# A minibinder for a bacterial adenylyl-sulfate kinase

Picture a phenylalanine on a helix of a bacterial adenylyl-sulfate kinase, its ring covered by side chains from a small designed protein. That kinase was our target, and the 63-residue minibinder was mutated step by step, always from the best design so far. Every structure and binding effect here was computed rather than measured, and could be mistaken.

The target sequence: MVLWITGLSASGKTTVGRAFLEITKDSAAQKVFLDGDALREMFGGDLGYDENSRIKHIQRVQRLAKFLTDQGIDVVVAALYSNQEILAENRKLFDKYFEVYLKADIEFLKLRENKSLYTKAQSNEIKDVVGVDINWQEPKNPDLIIDTNVLRKPVALAFEIYNALKLKLAIQ

The starting binder: MDKKKLVLEAEDNNYLLIEQDKDGDLYLSASRDPSAAARKNAKLIKKGSDQFKELIEILAELI

Backbone model:
Amino acid sequence: MVLWITGLSASGKTTVGRAFLEITKDSAAQKVFLDGDALREMFGGDLGYDENSRIKHIQRVQRLAKFLTDQGIDVVVAALYSNQEILAENRKLFDKYFEVYLKADIEFLKLRENKSLYTKAQSNEIKDVVGVDINWQEPKNPDLIIDTNVLRKPVALAFEIYNALKLKLAIQ
Amino acid sequence: MDKKKLVLEAEDNNYLLIEQDKDGDLYLSASRDPSAAARKNAKLIKKGSDQFKELIEILAELI
């Protein structure tokens, strides 16, 4: 099973992914959390943040997640993504797949960000920021959309994801 | 007993553990404890299998 959590930077992907691992810690299946930023460090930090480097990064995540799920290890992914075609490949790659979109407006994300990412991109201090100088392509058909403009406890969001995921995978 | 163990931190308190036995087979597990023995509930990846080759190629991108 793959749970893929996507959204713009500062939308809460990592926090929600951690909460999901915590509420499911007693399940029989082994789980691993693949966080986009942590994986860049694991692969040696060799990729930039331009669109081509972001595509290659997602392909690495997909390859690792596919290998793990083929071994019966469940995978939670938290990754920002700007290319709908690569995101759409997930439904071909993974047998049991659930996609969550953490939707938030950039103006709200600016108020929440820890790294001044959006502020610096809008002032041209940095480049290659999705939603500013790289076009954001929203997921076309996510299984669940969560509005993170409204602050809710991460554990509450994780239970919402868990309940929706269980309902969908029980139908499949 | 000569054990080779690789610990990959995928996120805070979330690790991939890979142990190799004397025959060259790999034991793969996920754990919240980096010191855990990989063998309980581990997935056996036989030396020379297609899964072994794929894992090695994935790990080679860590260089």

The ring was the target's Phe67, covered by binder Leu28, Ile45, Glu54, Leu55 and Ile58. Farther along, the binder's helix reached target Met42, Phe43, Arg60 and Arg63. The binder's sheet met a target strand running from Lys31 to Asp35, and a binder loop paired with target Arg18.

## Along the target's strand

We began with E11N and L16V, and predicted affinity was essentially unchanged. Binder Glu11 had formed a salt bridge with target Arg18 while sitting close to the like-charged Asp35, and binder Leu16 had rested against target Val32 and Leu68. Asparagine would remove both attraction and repulsion, perhaps an even trade, but the mutant's pose was too uncertain to tell. We stayed with the starting design.

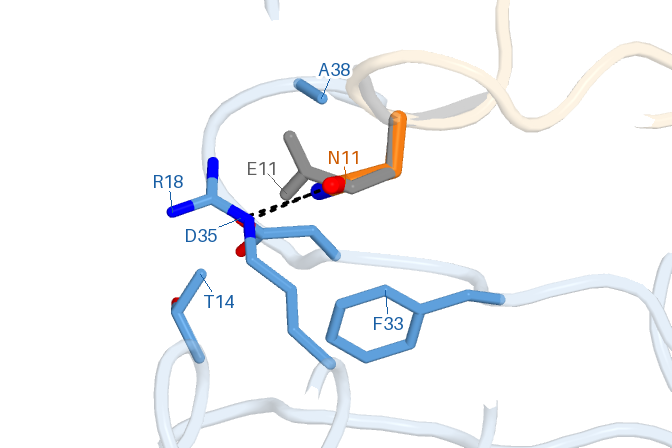
E11N near target Arg18, Phe33 and Asp35, with the old side chain in gray, the new one in orange and target residues in blue. Only one of the repeated predictions is pictured each time, with dashes for its possible hydrogen bonds; only those that persist from model to model count as bonds in the text.

The mutant with A10G and A42P was expected to be a weaker binder. Binder Ala10 had only grazed the target's strand, and Ala42, in a loop, had no lasting contact. No reliable pose emerged, though the backbone may have suffered: glycine loosens a strand, and proline restricts a loop.

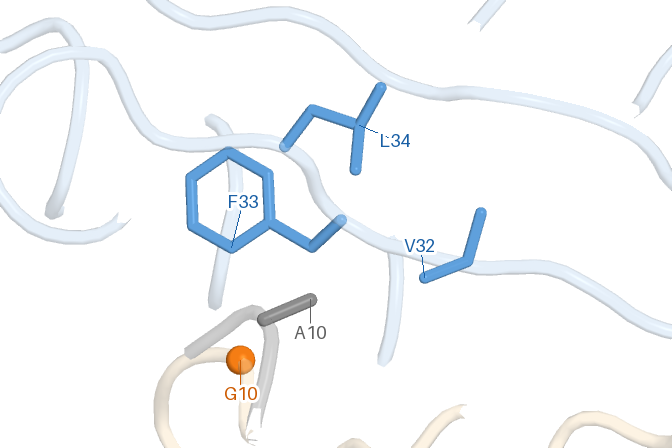
A10G, laid onto the earlier design's pose, beside target Val32, Phe33 and Leu34.

With L16Q and L62G, predicted affinity was lower. Both leucines had covered greasy target surface, Leu16 at Val32 and Leu68, and Leu62, on the binder's helix, at Met42 and Phe43. The mutant could not be placed with confidence, but a polar amide and a missing side chain would both be poor partners for such patches.

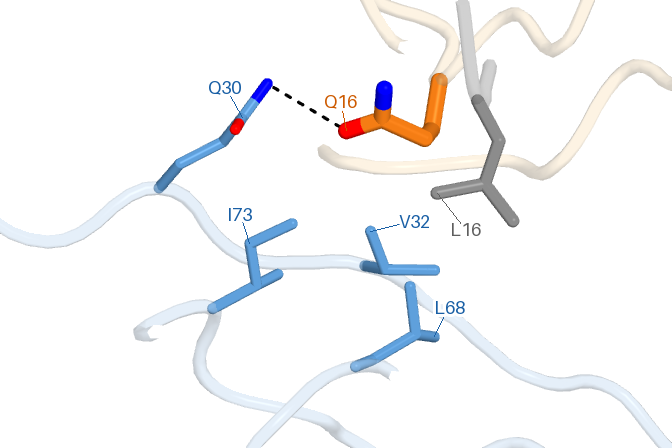
L16Q with target Val32, Leu68 and Ile73.

## Around Phe67 and the neighboring hydrophobic surface

L28F, on its own, lowered predicted affinity. From the binder's third strand, Leu28 had lain against target Phe67 and Ile73. Phenylalanine is just as greasy but larger and more rigid, so shape was the likely trouble, although no dependable pose showed it.

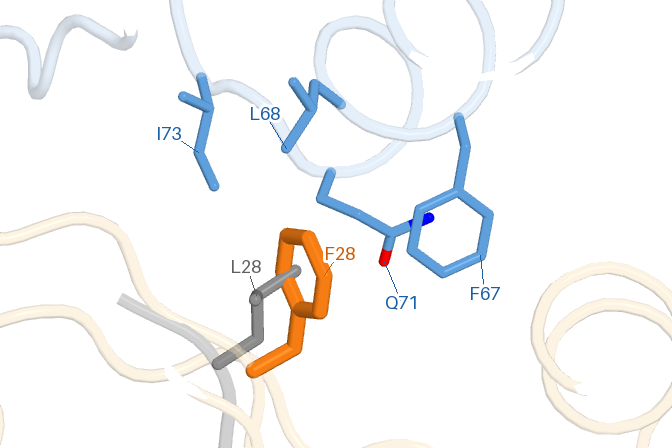
L28F among target Phe67, Leu68, Gln71 and Ile73.

Next came L16I with I63Q, a mutant expected to be a stronger binder. Binder Ile16 kept the contact with target Val32 but not Leu68. At the binder's tip, Ile63 had made no steady contact, whereas Gln63 settled against target Gly44. Either that contact or isoleucine's liking for strands may have helped. This became the best design so far.

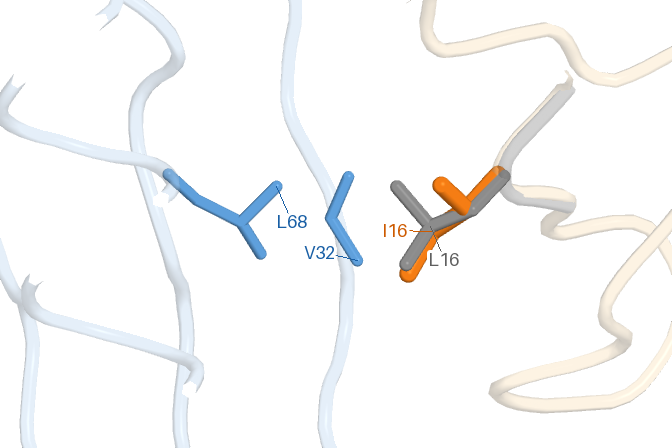
L16I beside target Val32 and Leu68.

For Q51L with E57K, predicted affinity was much lower. On the binder's helix, Gln51 had merely brushed target Phe67 and Gln71, while Glu57 had formed a salt bridge with Arg63. Lysine would turn that attraction into repulsion, a plausible cause, but the pose was unresolved and Leu51 may have contributed.

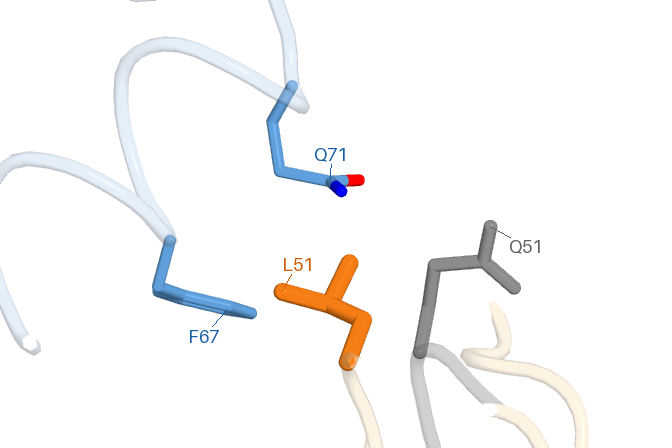
Q51L near target Phe67 and Gln71.

## Arg18, Arg63 and the surface between them

Combining E11W and E54D gave a mutant expected to bind more weakly. Binder Glu11 had paired with target Arg18, and Glu54 had paired with Arg63 while leaning on Phe67. Tryptophan adds bulk without charge, and aspartate keeps the charge with less reach. Without a trustworthy pose, either remained suspect.

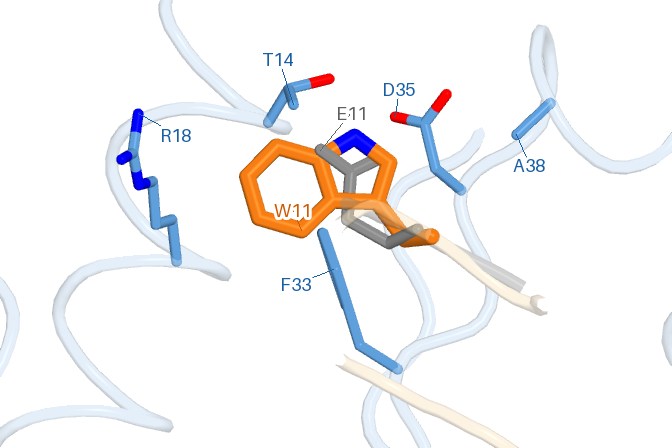
E11W with target Arg18, Phe33 and Asp35.

Predicted affinity was also lower for S29H with L62D. Binder Ser29 had scarcely reached target Gln30, while Leu62 had covered Met42 and Phe43. The mutant's placement was uncertain, but aspartate would press a charge against hydrophobic surface. As with glycine earlier, the loss of a greasy side chain there probably mattered.

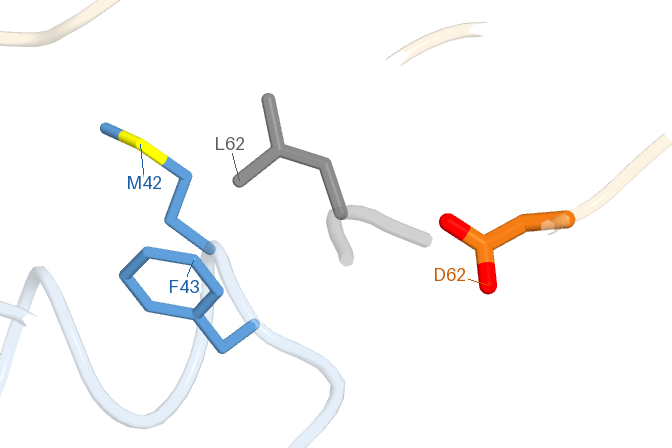
L62D, laid onto the earlier design's pose, by target Met42 and Phe43.

The single mutation I45Y was expected to make a much weaker binder. Ile45, on the binder's fourth strand, had sat against target Phe67, and with tyrosine the complex had no convincing arrangement. Together with L28F, this suggested that the ring suited aliphatic neighbors better than another ring.

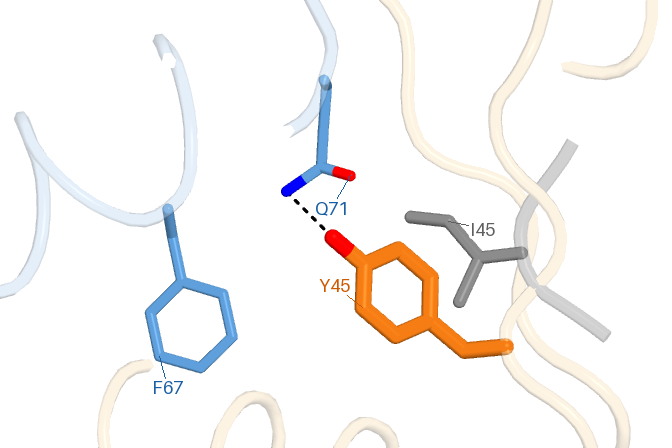
I45Y beside target Phe67 and Gln71.

Then came D12E with L62M, and predicted affinity was much higher. The partners stayed the same: binder Glu12 kept the loop's salt bridge to target Arg18, and Met62 still covered Met42 and Phe43. Longer, more flexible side chains may have fitted those partners more comfortably, though the credit could not be divided. Both mutations entered the best design so far.

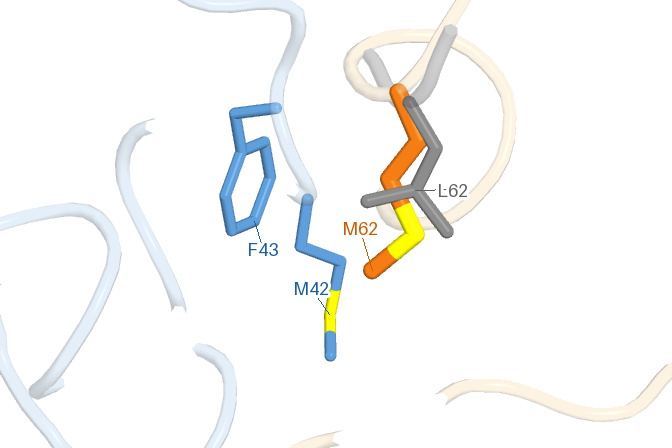
L62M against target Met42 and Phe43.

## The binder's first two strands and its helix

A10Y with I16F produced a mutant expected to be a far weaker binder. Binder Ala10 had lain lightly against the target's strand and its Ala38, Leu39 and Met42, while Ile16 had touched Val32. Two added rings may have overfilled this space, but no credible pose confirmed that.

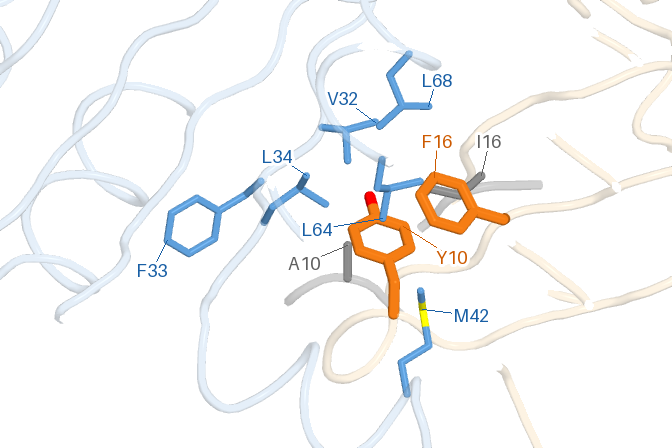
A10Y and I16F among target Val32, Phe33, Leu34, Met42, Leu64 and Leu68.

I16F was then paired with N41S, and predicted affinity was again much lower. Binder Asn41 had hydrogen-bonded to target Gln30 through its backbone, which serine could in principle do too. The pose was unsettled, but suspicion fell on the shared Phe16, even though it was never tested alone.

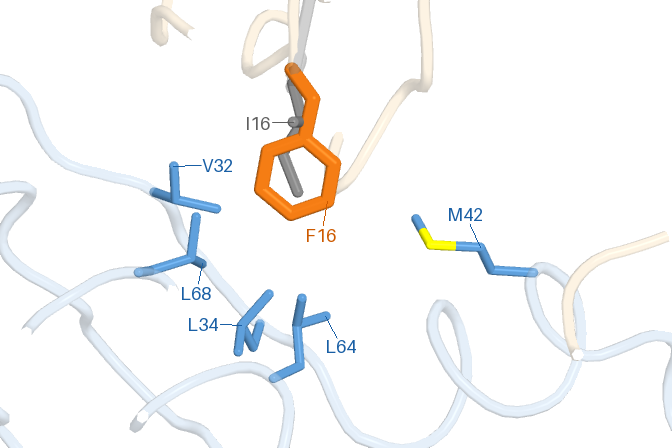
I16F surrounded by target Val32, Leu34, Met42, Leu64 and Leu68.

With E61Y alone, the mutant was expected to be a weaker binder. On the binder's helix, Glu61 had touched target Phe43 and formed salt bridges with Arg60 and Arg63. Tyrosine lay against Phe43 and Arg60 and hydrogen-bonded to Arg63, which binder Glu54 now leaned on as well. Apparently these contacts could not make up for the lost charge.

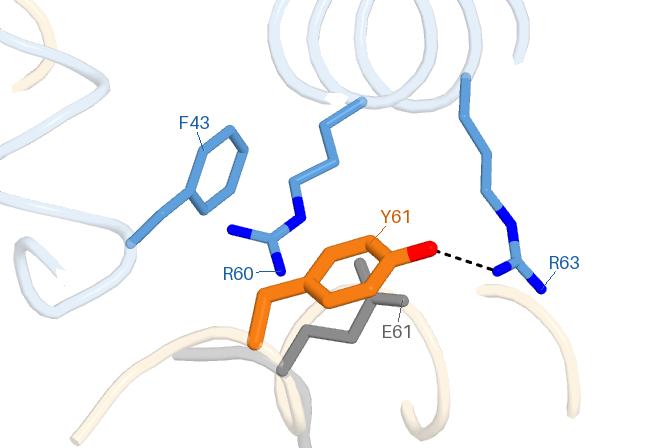
E61Y with target Phe43, Arg60 and Arg63.

For E9Q, predicted affinity was higher. Glutamate and glutamine alike, on the binder's first strand, only skimmed target Met42, so the local contacts did not explain it. Elsewhere, binder Glu12 gained packing against target Arg18, and Glu54 against Arg63, hinting at an indirect effect. This mutant became the best design so far.

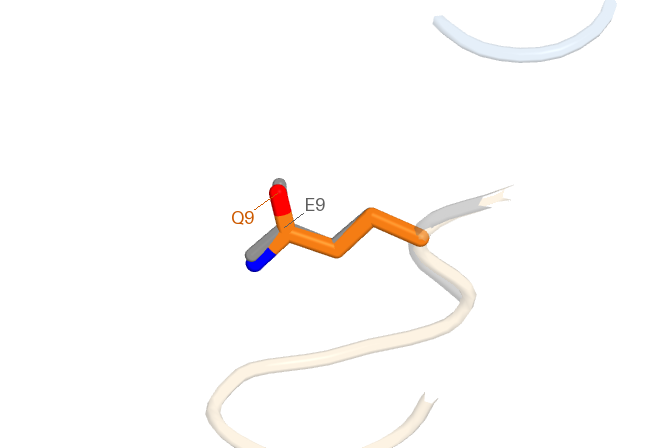
E9Q, with no target residue close enough to be drawn.

The mutant carrying E11A and N14S was expected to be a stronger binder. Binder Ala11 still touched target Phe33, giving up the Arg18 salt bridge but escaping the like charge of Asp35. Binder Ser14 kept its packing and hydrogen bond with Phe33, while losing Asn14's contacts with Leu21, Lys31 and Val32.

Meanwhile, binder Ala10 gained packing on target Leu34 and a backbone-to-backbone hydrogen bond with Asp35, and Ile16 reached Leu64. Smaller side chains may have let the strands draw closer. Relief of repulsion alone seemed insufficient, since the earlier mutant with Asn11 had shown no gain. Both mutations joined the best design so far.

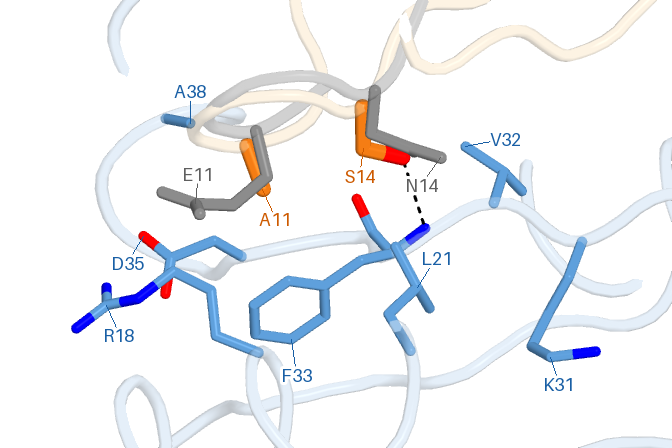
E11A and N14S near target Arg18, Leu21, Lys31, Phe33 and Asp35.

I58T gave a lower predicted affinity. From the binder's helix, Ile58 had nestled among target Phe43, Arg63, Leu64 and Phe67. The smaller, more polar threonine hardly reached the first three and lost Phe67, probably leaving this largely hydrophobic hollow underfilled.

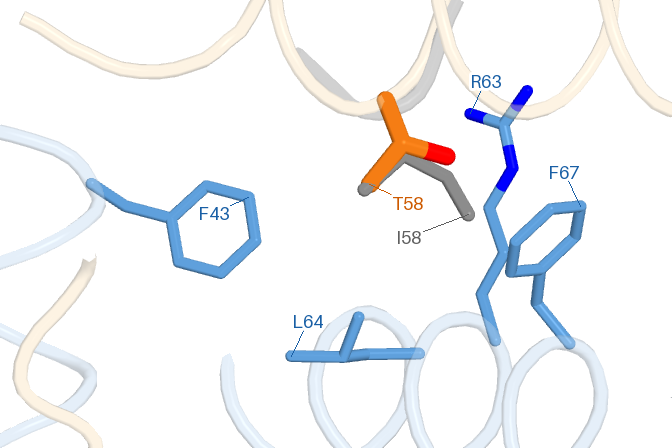
I58T among target Phe43, Arg63, Leu64 and Phe67.

## The whole interface

The best design overall carried E9Q, E11A, D12E, N14S, L16I, L62M and I63Q. Its interface was modelled with confidence, and it was expected to be a much stronger binder than the starting design.

Its sequence: MDKKKLVLQAAENSYILIEQDKDGDLYLSASRDPSAAARKNAKLIKKGSDQFKELIEILAEMQ

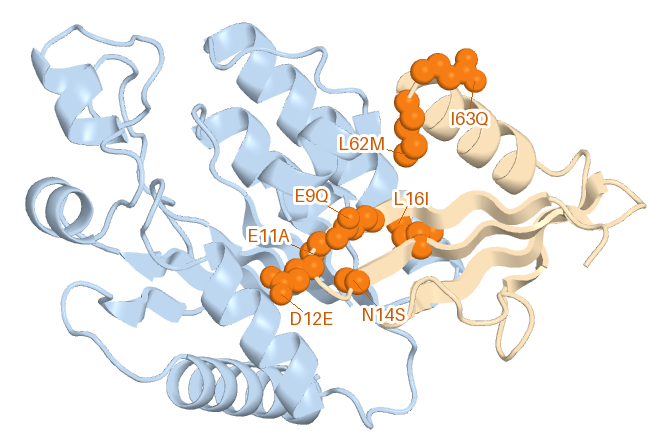
The final complex, with the target in pale blue, the binder in pale orange and side chains that differ from the start as orange spheres.

So what did this target want? The predictions favored aliphatic side chains on its hydrophobic surface: binder Ile45 and Ile58 against target Phe67, Leu28 against Ile73, Ile16 against Val32, Leu64 and Leu68, and Met62 over Met42 and Phe43. Mutants with rings at binder positions 16, 28 or 45 fared worse, as did those with threonine at 58, or glycine or aspartate at 62.

They also favored acids facing the target's arginines, with binder Glu12 at Arg18, and Glu54, Glu57 and Glu61 around Arg63. Only Glu61 was tested alone, but every mutant that disturbed that helical trio had lower predicted affinity.

Along the target's strand, the predictions favored small side chains and backbone hydrogen bonding, through binder Ala10, Ala11 and Ser14, with neutral Gln9 alongside. Although those small residues were only ever varied in double mutants, the results argued for keeping bulky rings away from this stretch.